Recognition of a YgiT-type zinc finger protein by an antibody

A small protein rich in charged residues poses a chemical problem for an antibody. Its polar groups are well served by water, so a binder must replace the hydrogen bonds it displaces while fitting whatever nonpolar surface is available. The target here was such a protein, the YgiT-type zinc finger protein from Paenibacillus, and the binder was an antibody Fv.

Target sequence: MNEADKQELINLCLRLPCSECGKHEYEYAELDKVETINGKQITIPNVPMIRCKHCNAEGYPSFTYDYIDEYKANISH

Starting design: VH: QVQLQQSGPELVRPGVSVKISCKGSGYNFRYSPVHWVKQSHAKSLEWIGVFVSFAPRTNYNQKFKGRATMTVDKSSSTAYMELARLTSEDSAIYYCARDNEYSELINILHYWGQGTSVTVSS VL: DIVLTQSPASLAVSLGQRATISCRASESLRYGGYNFLNWFQQKPGQPPKLLISAASNLASGVPARFIGSGSGTDFSLNIHPVEEDDTAMYFCQQSFQYPLTFGGGTKLEIK

Residues were numbered sequentially along each chain, not by an antibody convention. All structures and all effects on binding were computed, not measured. Each mutant was compared with the parent sequence, the best design up to that point.

The first mutant had leucine in place of heavy-chain Val52, tyrosine in place of heavy-chain Ile106, asparagine in place of light-chain Phe36 and methionine in place of light-chain Tyr98. The old contacts were unknown, since the starting design could not be placed reliably on the target. Following these changes, the complex was predicted to be less stable. The mutant's placement was also uncertain, leaving no structural explanation, and the starting design was retained.

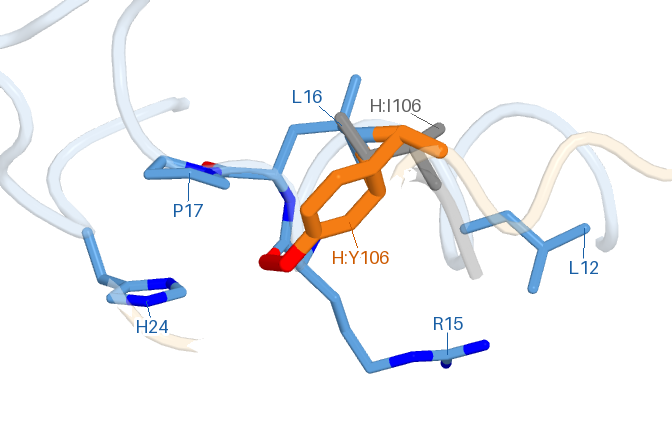
Tyrosine (orange) in place of heavy-chain Ile106 (gray), with target Leu12, Arg15, Leu16, Pro17 and His24 (blue). Dashes in these pictures mark polar contacts in a single prediction; the text follows the consensus of the predictions, so the two can differ.

The second mutant had tyrosine in place of heavy-chain Phe54 and valine in place of heavy-chain Ile106, whose contacts were likewise unknown. Modelling suggested that binding would probably improve, and this became the parent sequence. A definite pose emerged, in which heavy-chain Tyr54 lay against target Leu9, Leu12, Cys13 and Leu16 and formed a backbone-to-backbone hydrogen bond with target Ser62. Heavy-chain Val106 met target Arg15 and Leu16. Covering this largely nonpolar helical face plausibly helped, though neither change could be credited alone.

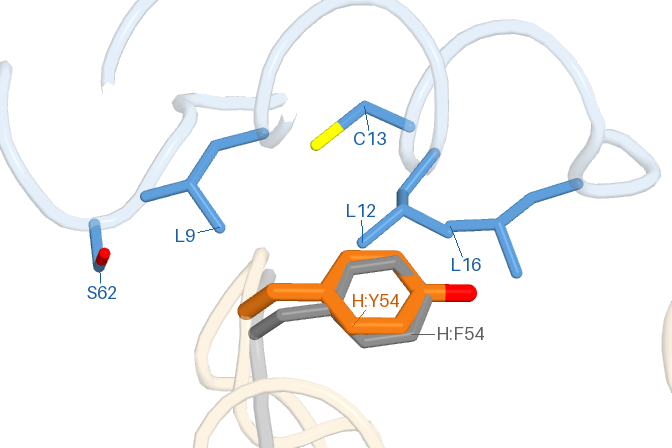
Tyrosine in place of heavy-chain Phe54, with target Leu9, Leu12, Cys13, Leu16 and Ser62.

Next came leucine in place of heavy-chain Asn107, which grazed target Pro17, and aspartate in place of light-chain Tyr31, which rested on target His24 and hydrogen-bonded to its backbone. The prediction placed this mutant far above the parent sequence, and both changes were kept. Heavy-chain Leu107 fitted against target Leu16 and Pro17, while light-chain Asp31 still touched target His24 without the hydrogen bond. Heavy-chain Asn59 also gained a hydrogen bond to target Ser19. Exchanging an amide for a hydrocarbon beside two nonpolar residues was a likely source of the gain.

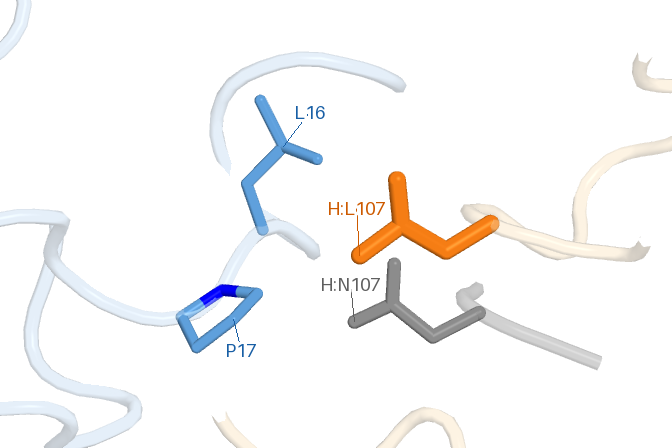
Leucine in place of heavy-chain Asn107, with target Leu16 and Pro17.

The fourth mutant had isoleucine in place of heavy-chain Ser53, which brushed target Ser62, and alanine in place of heavy-chain Thr58, which had no lasting target contact. The pair was predicted to disfavor complex formation strongly and was dropped. Neither new residue engaged the target, and light-chain Tyr34 lost a hydrogen bond to target Arg15. The two small hydroxyl-bearing residues may have supported the shape of their loop, CDR-H2.

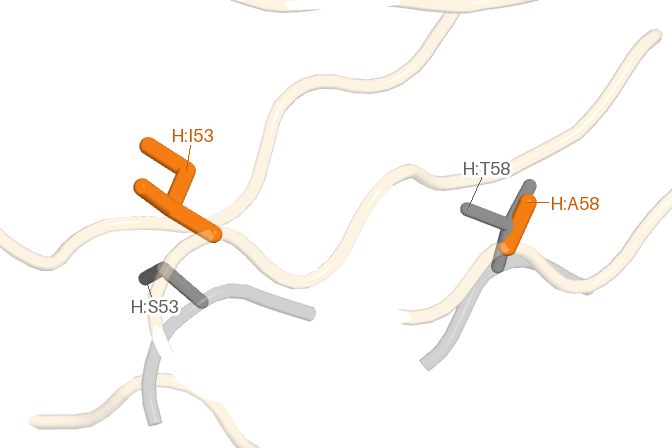
Isoleucine in place of heavy-chain Ser53 and alanine in place of heavy-chain Thr58.

In the fifth mutant, the heavy chain took isoleucine in place of Tyr31, alanine in place of Val52 and tyrosine in place of Ala55, and the light chain took isoleucine in place of Phe36. The old tyrosine had covered target Glu8, Leu9 and Leu12, and the phenylalanine target His24; the valine and alanine had made only glancing contacts around target Leu16. The computed complex was far less stable, and the parent sequence stood. No reliable pose remained, so lost aromatic packing could not be distinguished from crowding by the new tyrosine.

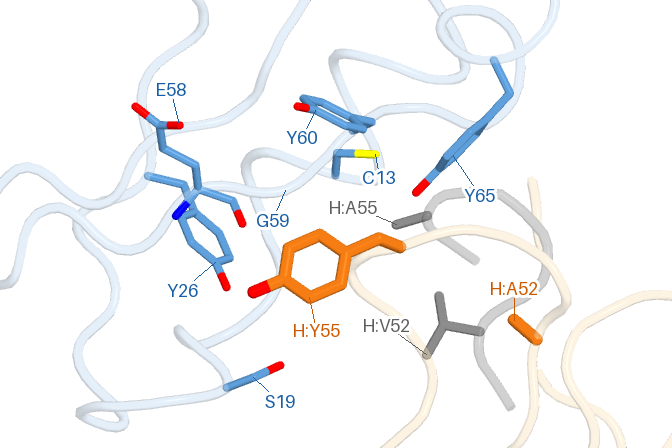
Tyrosine in place of heavy-chain Ala55 and alanine in place of heavy-chain Val52, overlaid on the earlier pose with target Cys13, Tyr26, Tyr60 and Tyr65.

The sixth mutant had aspartate in place of Asn28 and phenylalanine in place of Tyr31 in the heavy chain, with tyrosine in place of Phe36 and leucine in place of Phe96 in the light chain. The asparagine had no steady target partner, the old tyrosine lay on the target's leucine-rich helix, and both old phenylalanines touched target His24. These changes were expected to improve binding, and all were carried forward. Heavy-chain Phe31 reached target Asp5 as well as Glu8, Leu9 and Leu12. Light-chain Tyr36 stayed against target His24, to which light-chain Leu96 kept only a backbone hydrogen bond. A better fit of the ring along the helix was possible, but its contribution was not isolated.

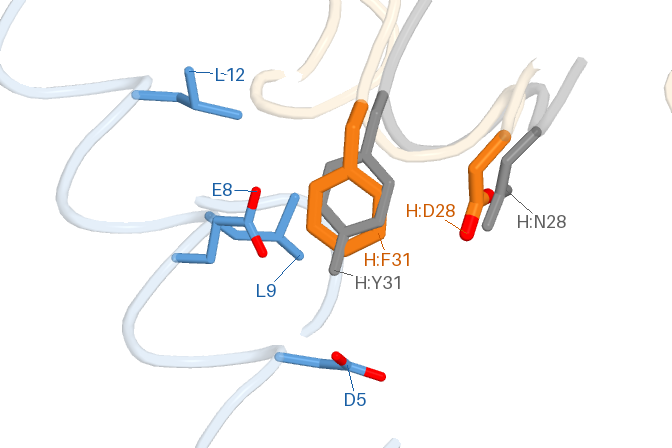
Phenylalanine in place of heavy-chain Tyr31 and aspartate in place of heavy-chain Asn28, with target Asp5, Glu8, Leu9 and Leu12.

Methionine in place of heavy-chain Leu109 and serine in place of light-chain Arg30 altered two residues without persistent target contacts. The calculation put this mutant about level with the parent sequence, which was retained. Neither replacement engaged the target, which probably explained the indifference.

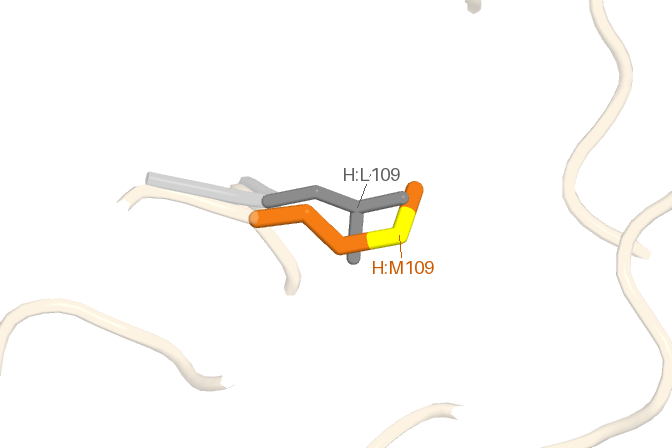
Methionine in place of heavy-chain Leu109.

The eighth mutant had proline in place of heavy-chain Glu101, which skimmed target Glu8, and asparagine in place of light-chain Ser95, which made no regular target contact. The changes were predicted to leave complex formation essentially unaffected and were not adopted. The proline only grazed target Glu8, Leu12 and Arg15, and the asparagine found no partner, suggesting that both positions were peripheral.

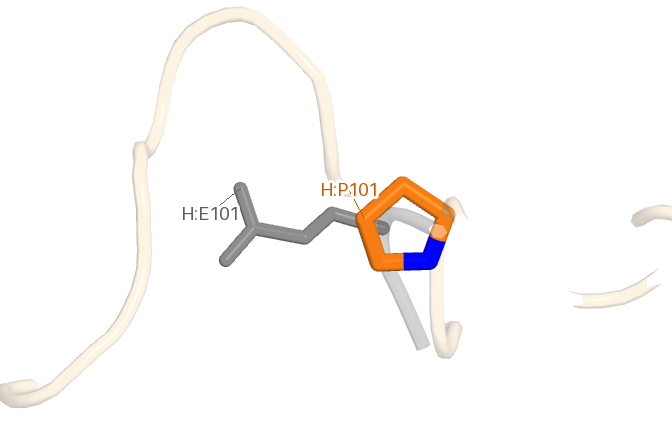
Proline in place of heavy-chain Glu101.

The ninth mutant had lysine in place of heavy-chain Arg57, which hydrogen-bonded to target Ser19 and Tyr26, and isoleucine in place of heavy-chain Leu107, which lay on target Leu16 and Pro17. Following these changes, the modelled complex was far less stable, and both were discarded. Isoleucine kept the same partners, but lysine lost both hydrogen bonds. Its single ammonium group probably could not bridge two acceptors as the broad guanidinium had, although the altered branching of isoleucine might also have mattered.

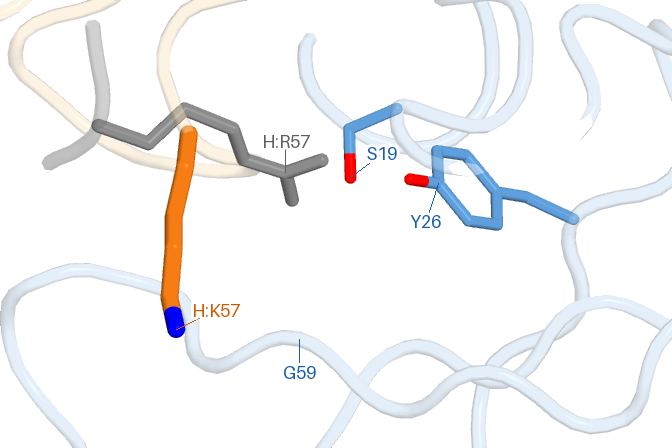
Lysine in place of heavy-chain Arg57, with target Ser19, Tyr26 and Gly59.

The tenth mutant had alanine in place of heavy-chain Tyr54, which covered the target's helical leucines, and tyrosine in place of light-chain Leu96, whose backbone bonded to target His24. Modelling indicated that binding would probably be compromised, so the parent sequence stayed. Alanine lost the leucine contacts and only brushed target Cys13, Tyr60, Pro61 and Ser62. The new tyrosine added packing against target His24, apparently too little to make up for the missing heavy-chain ring.

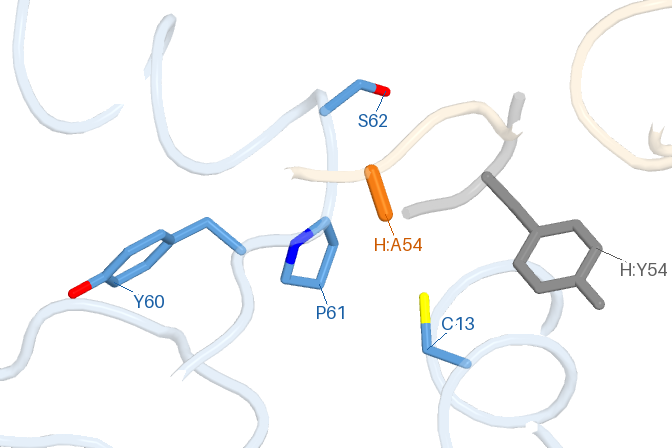
Alanine in place of heavy-chain Tyr54, with target Cys13, Tyr60, Pro61 and Ser62.

Valine in place of heavy-chain Tyr54 was then combined with asparagine in place of heavy-chain Leu107, changing two residues that shared target Leu16. The prediction ranked the mutant far below the parent sequence, and it was set aside. The pose moved, with valine against target Cys13, Ile50, Gly59, Tyr60 and Pro61, and asparagine scarcely reaching target Pro17. Withdrawing both large side chains from the leucine patch was the likely cost.

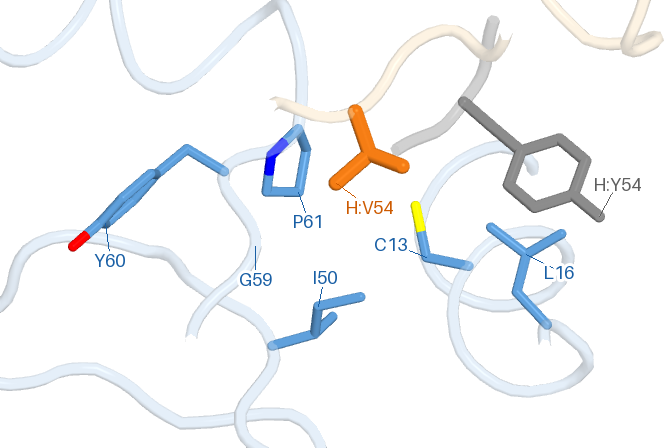
Valine in place of heavy-chain Tyr54, with target Cys13, Leu16, Ile50, Gly59, Tyr60 and Pro61.

The twelfth mutant had isoleucine in place of Tyr54 and threonine in place of Tyr102 in the heavy chain, with aspartate in place of Tyr36 and glycine in place of Leu96 in the light chain. Of the old residues, the first covered the leucine patch, the second had no steady target contact, and the others met target His24. The set was computed to disfavor complex formation strongly and was not kept. In an altered pose, isoleucine touched target Met1 and Leu9 but left the rest of the patch, and aspartate lost target His24. Reduced aromatic packing at both sites may have been responsible.

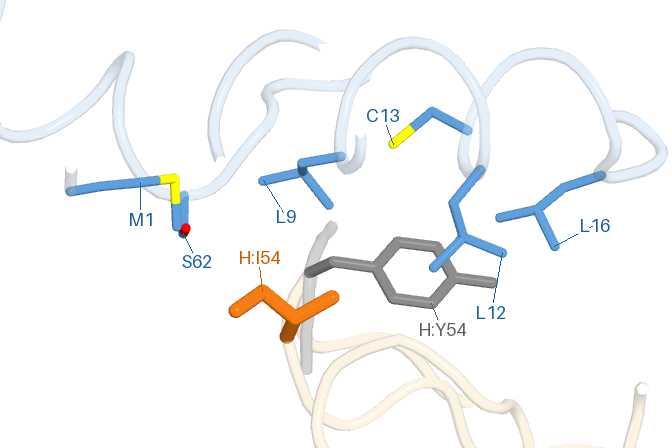
Isoleucine in place of heavy-chain Tyr54, with target Met1, Leu9, Leu12, Cys13, Leu16 and Ser62.

Another mutant had histidine in place of heavy-chain Asn59, which hydrogen-bonded to target Ser19, and phenylalanine in place of light-chain Tyr36, which touched target His24. The predicted complex was about equally stable, and the parent sequence remained. Histidine rested against target Ser19 without the hydrogen bond, while phenylalanine preserved the contact with target His24. That bond and the tyrosine hydroxyl both appeared dispensable.

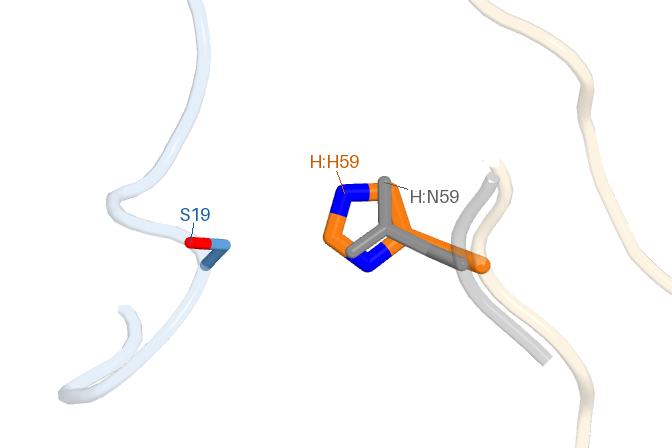
Histidine in place of heavy-chain Asn59, with target Ser19.

The fourteenth mutant had serine in place of heavy-chain Arg30, which touched target Met1 and formed a salt bridge with target Asp5, and arginine in place of light-chain Tyr98, which lay over target Pro17 and Ser19. Binding was expected to suffer greatly, and the changes were rejected. The antibody could no longer be placed with confidence. Loss of the ion pair, or a charge where a ring had covered proline, could have contributed.

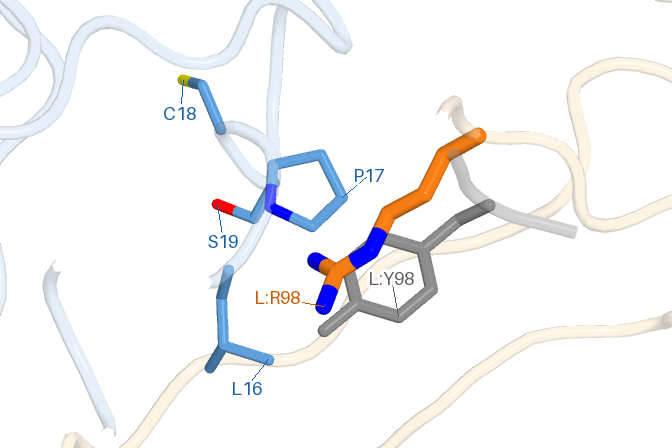
Arginine in place of light-chain Tyr98, with target Leu16, Pro17, Cys18 and Ser19.

The fifteenth mutant had leucine in place of Phe31 and threonine in place of Val106 in the heavy chain, with methionine in place of Asp31 and phenylalanine in place of Leu96 in the light chain. The heavy-chain pair had lain along the target helix, and the light-chain pair had met target His24. The calculation placed it far below the parent sequence, which again stood. Contacts with target His24 survived, but leucine reached only target Leu9, threonine made only glancing contacts, and the salt bridge to target Asp5 disappeared. A looser hold on the helix seemed the likeliest cause.

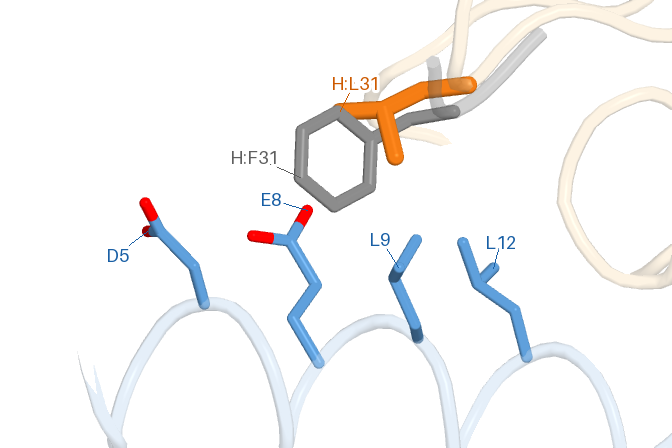
Leucine in place of heavy-chain Phe31, with target Asp5, Glu8, Leu9 and Leu12.

The sixteenth mutant had proline in place of heavy-chain Tyr54, which covered the leucine patch and bonded to target Ser62, and isoleucine in place of heavy-chain Val106, which met target Arg15 and Leu16. The pair was predicted to disfavor complex formation strongly and was dropped. The antibody shifted, leaving proline against target Tyr65 and isoleucine just within reach of target Leu12 and Arg15. Proline offered neither an aromatic face nor a backbone amide hydrogen, which plausibly explained much of the loss.

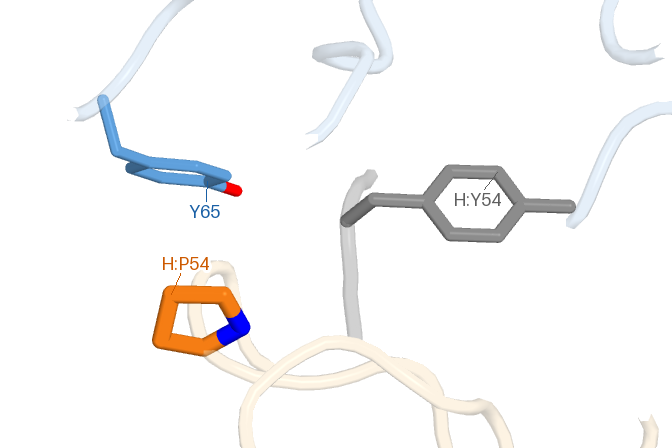
Proline in place of heavy-chain Tyr54, with target Tyr65.

The best design was therefore the sixth mutant, with a confidently modelled interface and predicted binding far better than at the start. It had acquired heavy-chain Asp28, Phe31, Tyr54, Val106 and Leu107, and light-chain Asp31, Tyr36 and Leu96.

Final design: VH: QVQLQQSGPELVRPGVSVKISCKGSGYDFRFSPVHWVKQSHAKSLEWIGVFVSYAPRTNYNQKFKGRATMTVDKSSSTAYMELARLTSEDSAIYYCARDNEYSELVLILHYWGQGTSVTVSS VL: DIVLTQSPASLAVSLGQRATISCRASESLRDGGYNYLNWFQQKPGQPPKLLISAASNLASGVPARFIGSGSGTDFSLNIHPVEEDDTAMYFCQQSLQYPLTFGGGTKLEIK

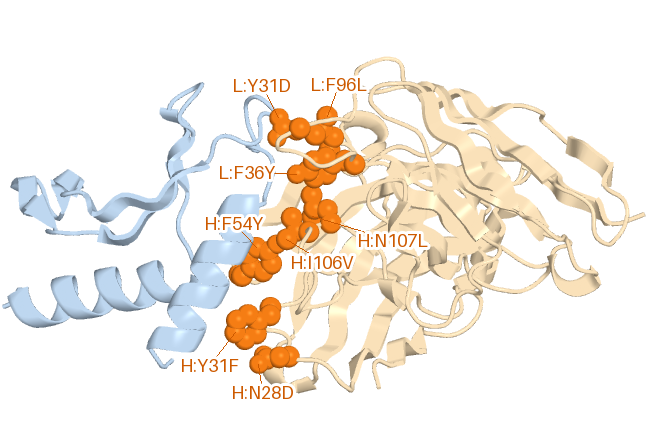
The whole final complex, with the target pale blue, the binder pale orange and the side chains that differ from the start as orange spheres.

The predictions chiefly favored covering the target's nonpolar surface from Leu9 to Pro17, although changes always came in groups and each positional preference remained an inference. The preferred cover was aromatic at heavy-chain positions 31 and 54, with phenylalanine and tyrosine respectively, and aliphatic at heavy-chain 106 and 107, with valine and leucine. Around it, the favored design used heavy-chain Arg30 to pair with target Asp5, heavy-chain Arg57 to bridge target Ser19 and Tyr26, light-chain Tyr98 over target Pro17, and an aromatic ring at light-chain 36 against target His24. Heavy-chain 59, 101 and 109 and light-chain 30 and 95 tolerated the replacements tried. The predictions argued against removing the rings at heavy-chain 31 and 54, placing polar groups at heavy-chain 106 and 107, replacing either interface arginine, or adding bulk at heavy-chain 53 and 55.